Target, the addiction module toxin RelE from the Terrabacteria group: MQIKQTKSFERELKKLVKKHFPITVLKPCLEAIVEQDVLVLKQIKDHALKGNWRGYREFHPARCGNYGKNYDNWIVIYQLDHDELILLLVATGSHEILNQ

Starting nanobody, numbered sequentially along its chain: EVQLLESGGGEVQPGGSLRLSCAASGFTISSYAMSWYRQAPGKQREWVSTILFLGITLQAESVKGRFTISRDNAKNTLYLQMSSLRAEDTAVYYCATTSDASVGLDDSDYDYWGQGTLVTVKP

Modelled complex:
Amino acid sequence: MQIKQTKSFERELKKLVKKHFPITVLKPCLEAIVEQDVLVLKQIKDHALKGNWRGYREFHPARCGNYGKNYDNWIVIYQLDHDELILLLVATGSHEILNQ
Amino acid sequence: EVQLLESGGGEVQPGGSLRLSCAASGFTISSYAMSWYRQAPGKQREWVSTILFLGITLQAESVKGRFTISRDNAKNTLYLQMSSLRAEDTAVYYCATTSDASVGLDDSDYDYWGQGTLVTVKP
Repeated sequence: MQIKQTKSFERELKKLVKKHFPITVLKPCLEAIVEQDVLVLKQIKDHALKGNWRGYREFHPARCGNYGKNYDNWIVIYQLDHDELILLLVATGSHEILNQ
Repeated sequence: EVQLLESGGGEVQPGGSLRLSCAASGFTISSYAMSWYRQAPGKQREWVSTILFLGITLQAESVKGRFTISRDNAKNTLYLQMSSLRAEDTAVYYCATTSDASVGLDDSDYDYWGQGTLVTVKP
């Protein structure tokens, strides 16, 4: 499965890097999505979104690390294209990005 | 011991292309953030592009759409494909990494640096 990203995701991730977010925890999260590791997916609260975000999924990357409740507001929004075998990273940031 | 060695620099006409390589030893590049920086004479070192684990990439606005960062994990080598080169791209280009799990865009976030390779875009 190929991992791809939108320009929006790239801009948003760059902001998090400048704020020193623990973005390295994305590695085990994305590996779990690709490999369908059910235990890790449950731990990061991977789930389908509803409403205006129907067809998208979200997870909480910090839950792959040892941060307690720090960064719990941080989410990643993605899509799976099973036909093309693509994991598309769409957006990241606080839960407030879902209000758009 | 961590070592980084850049190559592929040279002279090129405006609008031309070059591919820079950064051969890494002493660590597995797929496990760490790898970045390209550049420094023009008399200027501060400037972030160009970063590749993260699993191929997630970031790039500076000034090179967006013209430069592509990539890596070949089998060769333990980082690349920067440069196209549509301009005179302002003339600089020494460095690859960099850190042993820390942290990732940043400031050059102070990086512990290991290559010696650089010169890219000259003729006026």

All structures and binding effects here come from computation rather than measurement.

## Trial 1

Problem: What does F53Q do in the nanobody's CDR2?

Solution: It is predicted to diminish binding, so the starting design remains the template. Phe53 rests against target Leu26 and Lys27, whereas the variant cannot be placed reliably. Polar glutamine probably replaces the ring's hydrophobic surface poorly.

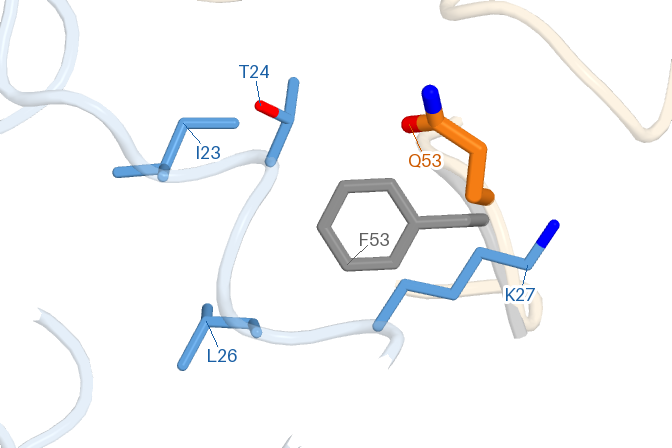
F53Q, with the old side chain gray, the new one orange, and target Ile23, Thr24, Leu26 and Lys27 blue. Each close-up shows one of several predicted models, with close polar atoms joined by dashes; only those that persist from model to model count as bonds in the text.

## Trial 2

Problem: How does L58I in CDR2 fare?

Solution: Predicted binding is weaker. Leu58 lies against target Lys14 and Val17, while the variant's pose is uncertain. Isoleucine branches nearer the backbone, which may fit less well in this template.

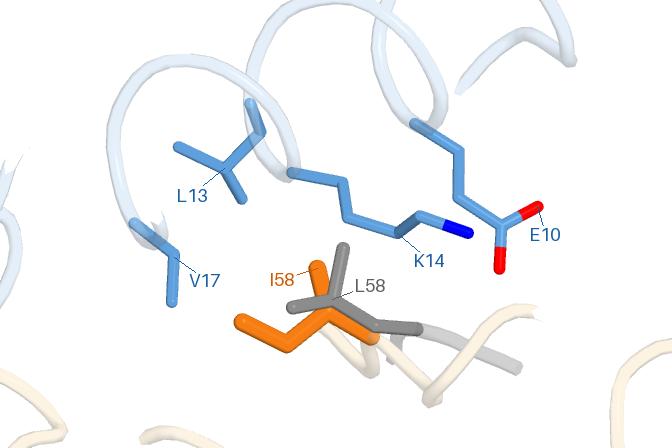
L58I beside target Glu10, Leu13, Lys14 and Val17.

## Trial 3

Problem: What follows from V103L in CDR3?

Solution: The mutation is predicted to diminish binding sharply. Val103 contacts target Ile23, and no dependable pose emerges with leucine. Both are hydrophobic, so leucine's longer reach may be responsible.

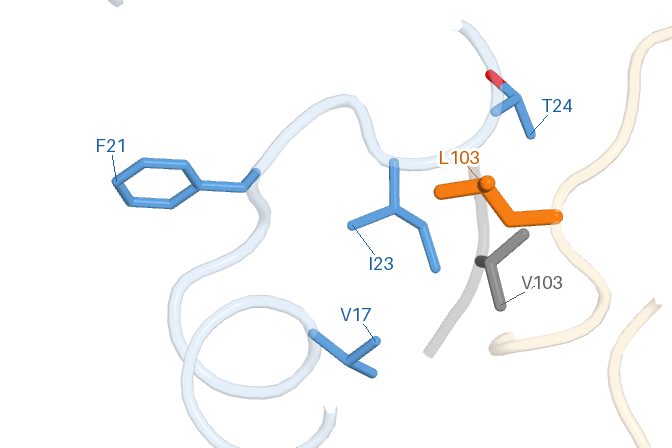
V103L among target Val17, Phe21, Ile23 and Thr24.

## Trial 4

Problem: What is the effect of Q59Y in CDR2?

Solution: Predicted binding is essentially unchanged, and the template stays. Neither residue holds a steady contact with the target, which may explain the tolerance.

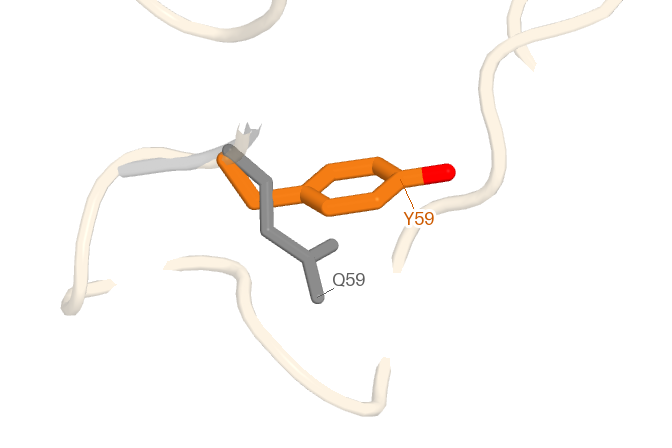
Q59Y, with the old binder overlaid on the new pose and no target residue close enough to draw.

## Trial 5

Problem: How does F53E/I56Y/V103F compare with the template?

Solution: Predicted binding is far weaker. In the template, Phe53 meets target Leu26 and Lys27, Ile56 grazes target Gln5 and Leu13, and Val103 meets target Ile23. The variant has no reliable placement. A charge replacing a ring, or crowding by the new aromatics, could contribute, but their effects cannot be separated.

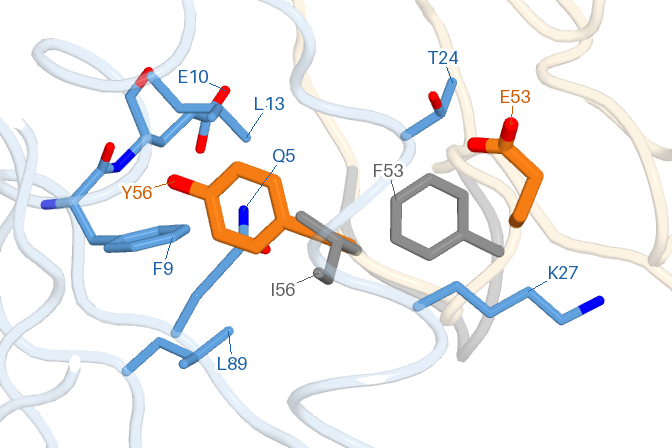
F53E/I56Y overlaid on the earlier pose, near target Gln5, Leu13, Thr24 and Lys27.

## Trial 6

Problem: What happens with I56F in CDR2?

Solution: It is predicted to diminish binding. Ile56 only brushes target Gln5 and Leu13, and the phenylalanine variant's contacts are uncertain. Even a lightly touching position may lack room for a rigid ring.

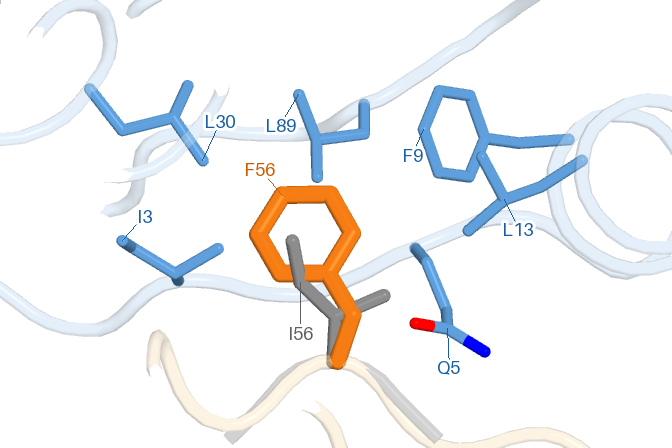
I56F overlaid on the earlier pose, near target Gln5, Phe9, Leu13 and Leu89.

## Trial 7

Problem: What does I56T/Q59Y/L105T do?

Solution: Predicted binding weakens. The template's Leu105, in CDR3, covers target Val17 and Lys18, Ile56 skims target Gln5 and Leu13, and Gln59 has no steady partner. The variant yields no trustworthy pose. Since Q59Y alone is neutral, the smaller, more polar threonines are the likelier cause, though neither is tested alone.

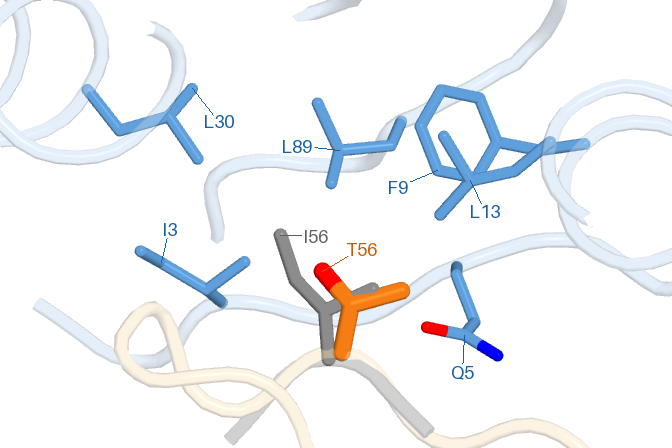
I56T overlaid on the earlier pose, near target Ile3, Gln5, Leu13 and Leu89.

## Trial 8

Problem: How does S102H in CDR3 fare?

Solution: It is predicted to boost binding greatly, and the variant becomes the template. Ser102 has no lasting contact, but His102 nestles against target loop residues His20, Pro22 and Tyr67. Its flat imidazole probably reaches ring surfaces that serine is too short to meet. Binder Leu54 also gains a backbone hydrogen bond to target Gln5.

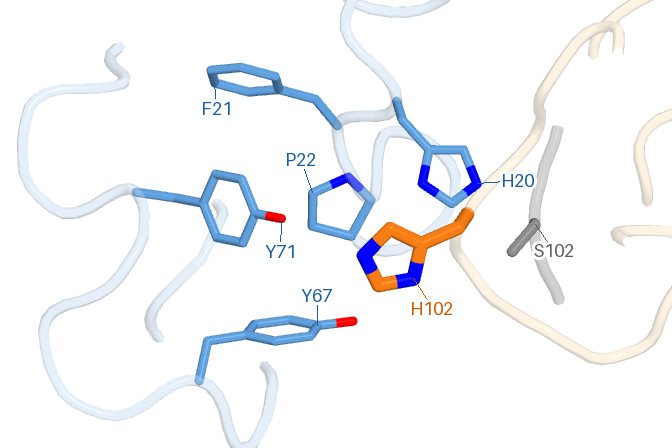
S102H among target His20, Phe21, Pro22, Tyr67 and Tyr71.

## Trial 9

Problem: What follows from I56L in CDR2?

Solution: Predicted binding holds level, so the template is kept. Ile56 now touches target Gln5, Glu10 and Lys14, while Leu56 meets Gln5 and Leu89 in a shifted pose. Binder Trp47, Phe53 and Leu54 gain contacts as Ser31 and Leu52 lose some, apparently an even trade.

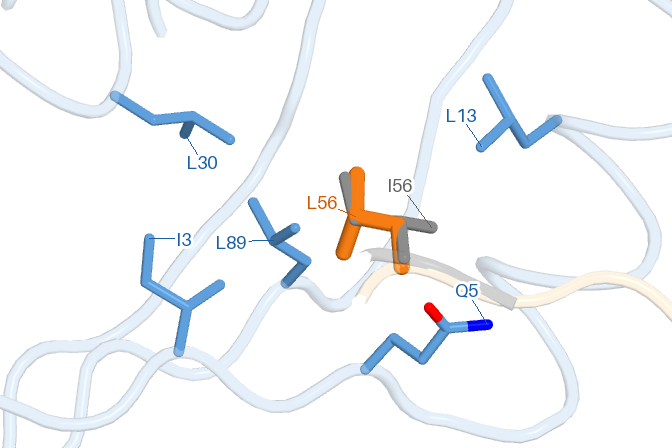
I56L near target Ile3, Gln5 and Leu89, with the old binder overlaid on the new pose.

## Trial 10

Problem: What is the effect of L52Y/H102I/D109T?

Solution: Together they are predicted to diminish binding severely. The template sets Leu52 against target Val17 and Ile23, and His102 against target His20, Pro22 and Tyr67, while its Asp109 hydrogen-bonds to target His20. The variant cannot be positioned with confidence. It replaces both of these partners of His20 and adds bulk at position 52, any of which might matter.

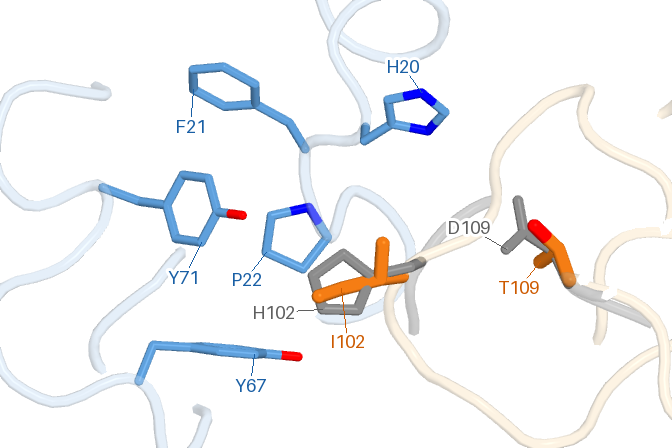
H102I/D109T beside target His20, Phe21, Pro22 and Tyr67.

## Trial 11

Problem: What happens with F53M in CDR2?

Solution: Predicted binding is much weaker. Phe53 spans target Thr24, Leu26, Lys27 and Leu30, but Met53 keeps only Thr24 and Lys27. Among other rearrangements, binder Leu54 gains packing but loses its backbone hydrogen bond to target Gln5. Hydrophobicity alone seems insufficient, as the flexible chain misses the leucines that the broad ring reaches.

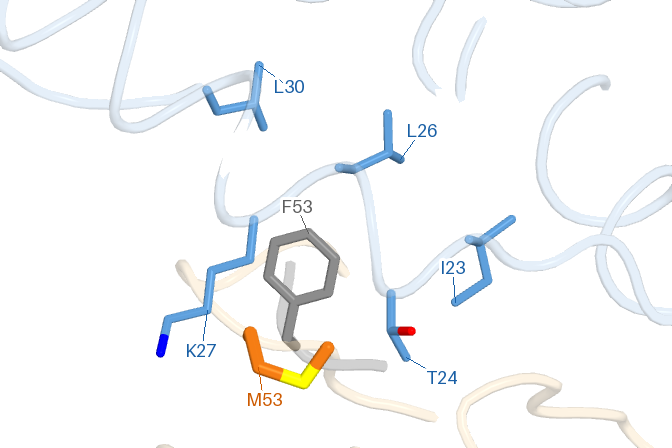
F53M against target Ile23, Thr24, Leu26, Lys27 and Leu30.

## Trial 12

Problem: What does S31D do in CDR1?

Solution: It leaves predicted binding about the same and is not carried forward. Like Ser31, Asp31 touches target Lys27, and it adds a salt bridge. The cost of pulling water away from the charges may offset their attraction.

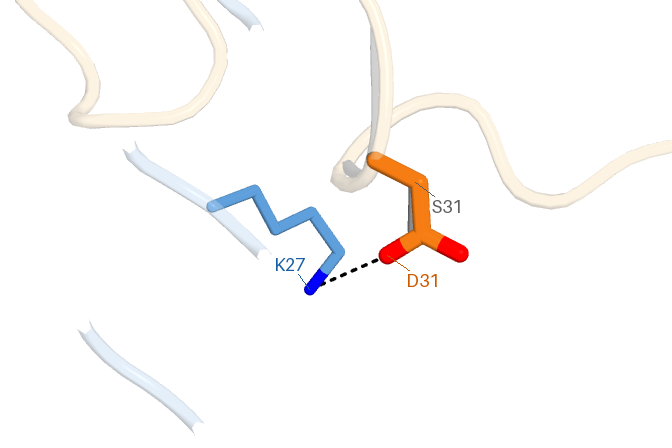
S31D beside target Lys27.

## Trial 13

Problem: How does L52Y/L54H/H102V compare with the template?

Solution: Its predicted binding is far weaker. Beforehand, Leu52 contacts target Val17 and Ile23, Leu54 engages target Gln5 and Leu89, and His102 meets target His20, Pro22 and Tyr67. Afterward, the pose is unresolved. Losing the ring at 102 is a plausible cause, but so is replacing either leucine with a more polar aromatic.

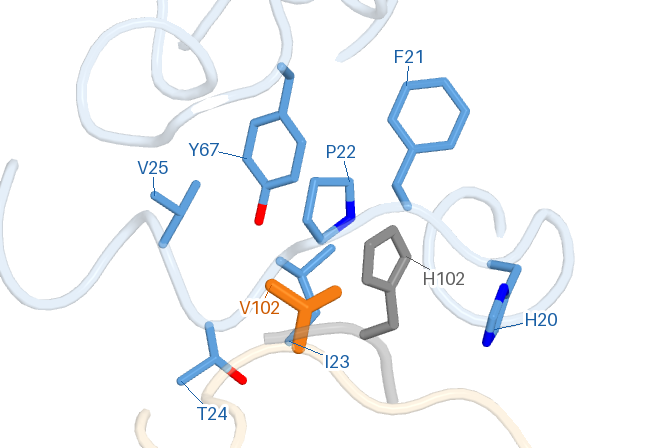
H102V overlaid on the earlier pose, near target His20, Phe21, Pro22 and Tyr67.

## Trial 14

Problem: What follows from L58V/V103I/D109N?

Solution: The set is predicted to diminish binding greatly. Val58 keeps leucine's contacts with target Lys14 and Val17 and adds Lys18. Position 103 trades packing against target Ile23 for a backbone hydrogen bond to Thr24. Asn109 loses aspartate's hydrogen bond and packing with target His20, which may prefer a charged acceptor. Binder Ser31, Leu52 and Phe53 also shed contacts, and no single mutation can be blamed.

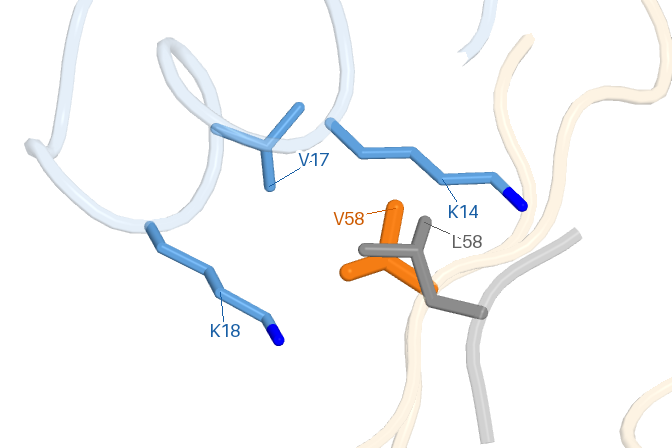
L58V beside target Lys14, Val17 and Lys18.

## Trial 15

Problem: How does S31W in CDR1 fare?

Solution: Predicted binding is weaker. Trp31 touches target Lys27 as serine does, but binder Phe53 loses target Thr24 and Lys27, and binder Leu52 loses target Val17. The bulky indole may displace CDR2 packing, outweighing a new contact between binder Leu54 and target Ile3.

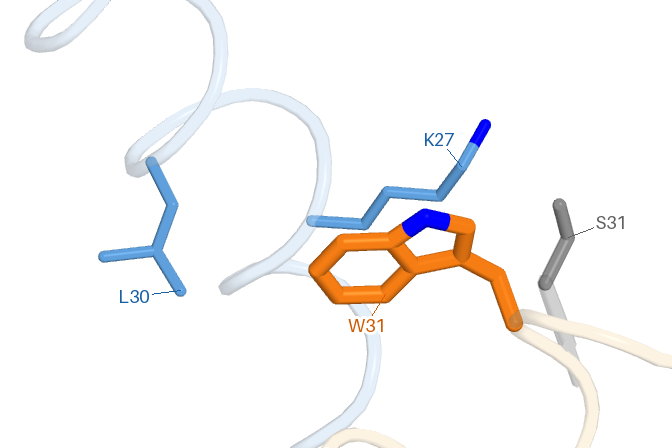
S31W near target Lys27 and Leu30.

## Trial 16

Problem: What is the effect of Y32N/I56L/D100S?

Solution: Predicted binding is stronger, and all three mutations enter the template. Position 32 has no steady contact before or after, and Ser100 gives up aspartate's faint touch on target Thr24. Leu56 keeps target Gln5 and exchanges Glu10 and Lys14 for hydrophobic Leu89. Binder Trp47, Phe53 and Leu54 gain target Lys14, Ile23 and Ile3, respectively, while losses include Leu54's backbone hydrogen bond. I56L alone makes similar changes and is neutral, so the contacts do not explain the gain.

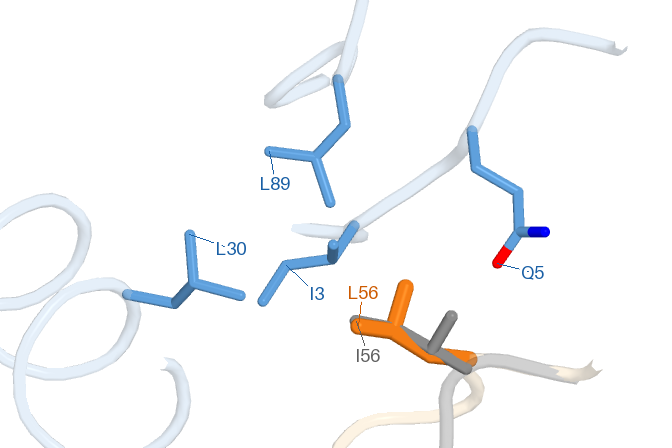
I56L near target Ile3, Gln5, Leu30 and Leu89, with the old binder overlaid on the new pose.

## Trial 17

Problem: What happens with L54W/L58R/G104L?

Solution: The combination is predicted to diminish binding steeply. In the template, Leu54 contacts target Ile3, Lys27, Leu30 and Glu31, Leu58 lies along target Glu10, Leu13, Lys14 and Val17, and Gly104 grazes target Val17 and His20. No convincing pose emerges for the variant. All three residues grow, so crowding is plausible, as is repulsion between Arg58 and target Lys14.

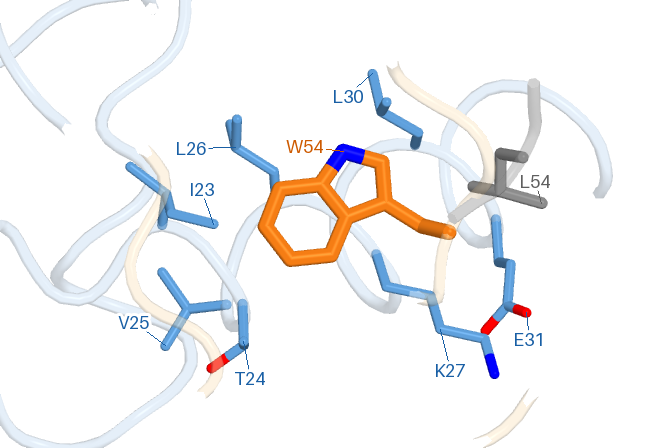
L54W overlaid on the earlier pose, near target Ile23, Lys27, Leu30 and Glu31.

## Trial 18

Problem: What does L58I do in the current template?

Solution: Here it is predicted to boost binding, and it is kept. Ile58 retains leucine's contacts with target Glu10, Leu13, Lys14 and Val17, and binder Leu52 gains target Leu13. The same mutation weakens predicted binding in trial 2, so the intervening mutations may have seated CDR2 in a way that suits isoleucine's branching.

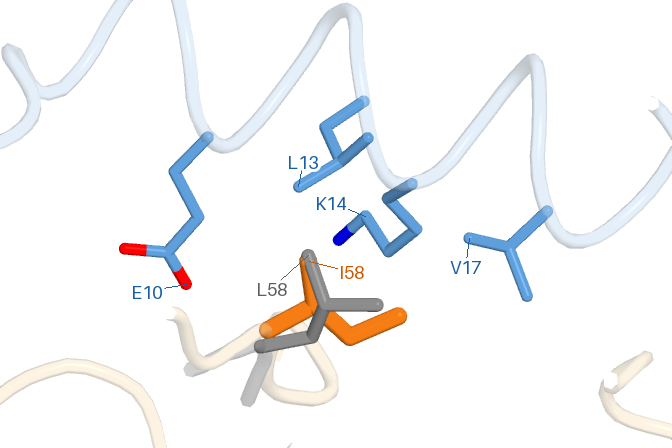
L58I against target Glu10, Leu13, Lys14 and Val17.

## The resulting design

The best design overall carries Y32N/I56L/L58I/D100S/S102H, and its predicted binding is far stronger than the starting nanobody's, with a confidently modelled interface.

Final sequence: EVQLLESGGGEVQPGGSLRLSCAASGFTISSNAMSWYRQAPGKQREWVSTILFLGLTIQAESVKGRFTISRDNAKNTLYLQMSSLRAEDTAVYYCATTSSAHVGLDDSDYDYWGQGTLVTVKP

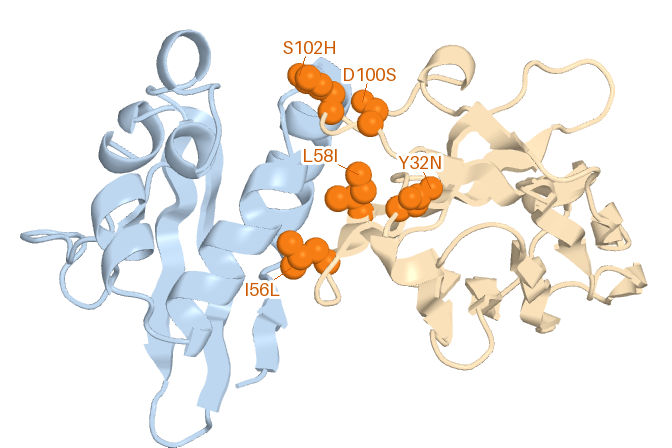
The final complex, with the target pale blue, the binder pale orange and side chains that differ from the start as orange spheres.

## What RelE wants from a binder

The predictions favor a closely fitted, hydrophobic CDR2. Binder Phe53 supplies a broad ring for target Ile23, Thr24, Leu26 and Lys27. Leucines at 52, 54 and 56 together cover target Ile3, Leu13, Ile23, Leu30 and Leu89. Position 58 suits leucine or isoleucine, depending on the surrounding sequence, along the target helix from Glu10 to Val17.

In CDR3, they favor histidine at 102 against target His20, Phe21 and Pro22, the clearest single gain. Binder Asp109 hydrogen-bonds to the same loop, although its contribution is never isolated. Compact Val103 and aliphatic Leu105 cover target Val17, and the backbone of binder Ala101 hydrogen-bonds to target Ile23 and Thr24.

The predictions disfavor glutamine or methionine at 53, leucine at 103, phenylalanine at 56 and tryptophan at 31, as well as the tested combinations that replace His102 or Asp109. Matching shape appears to count for more than adding bulk or a salt bridge.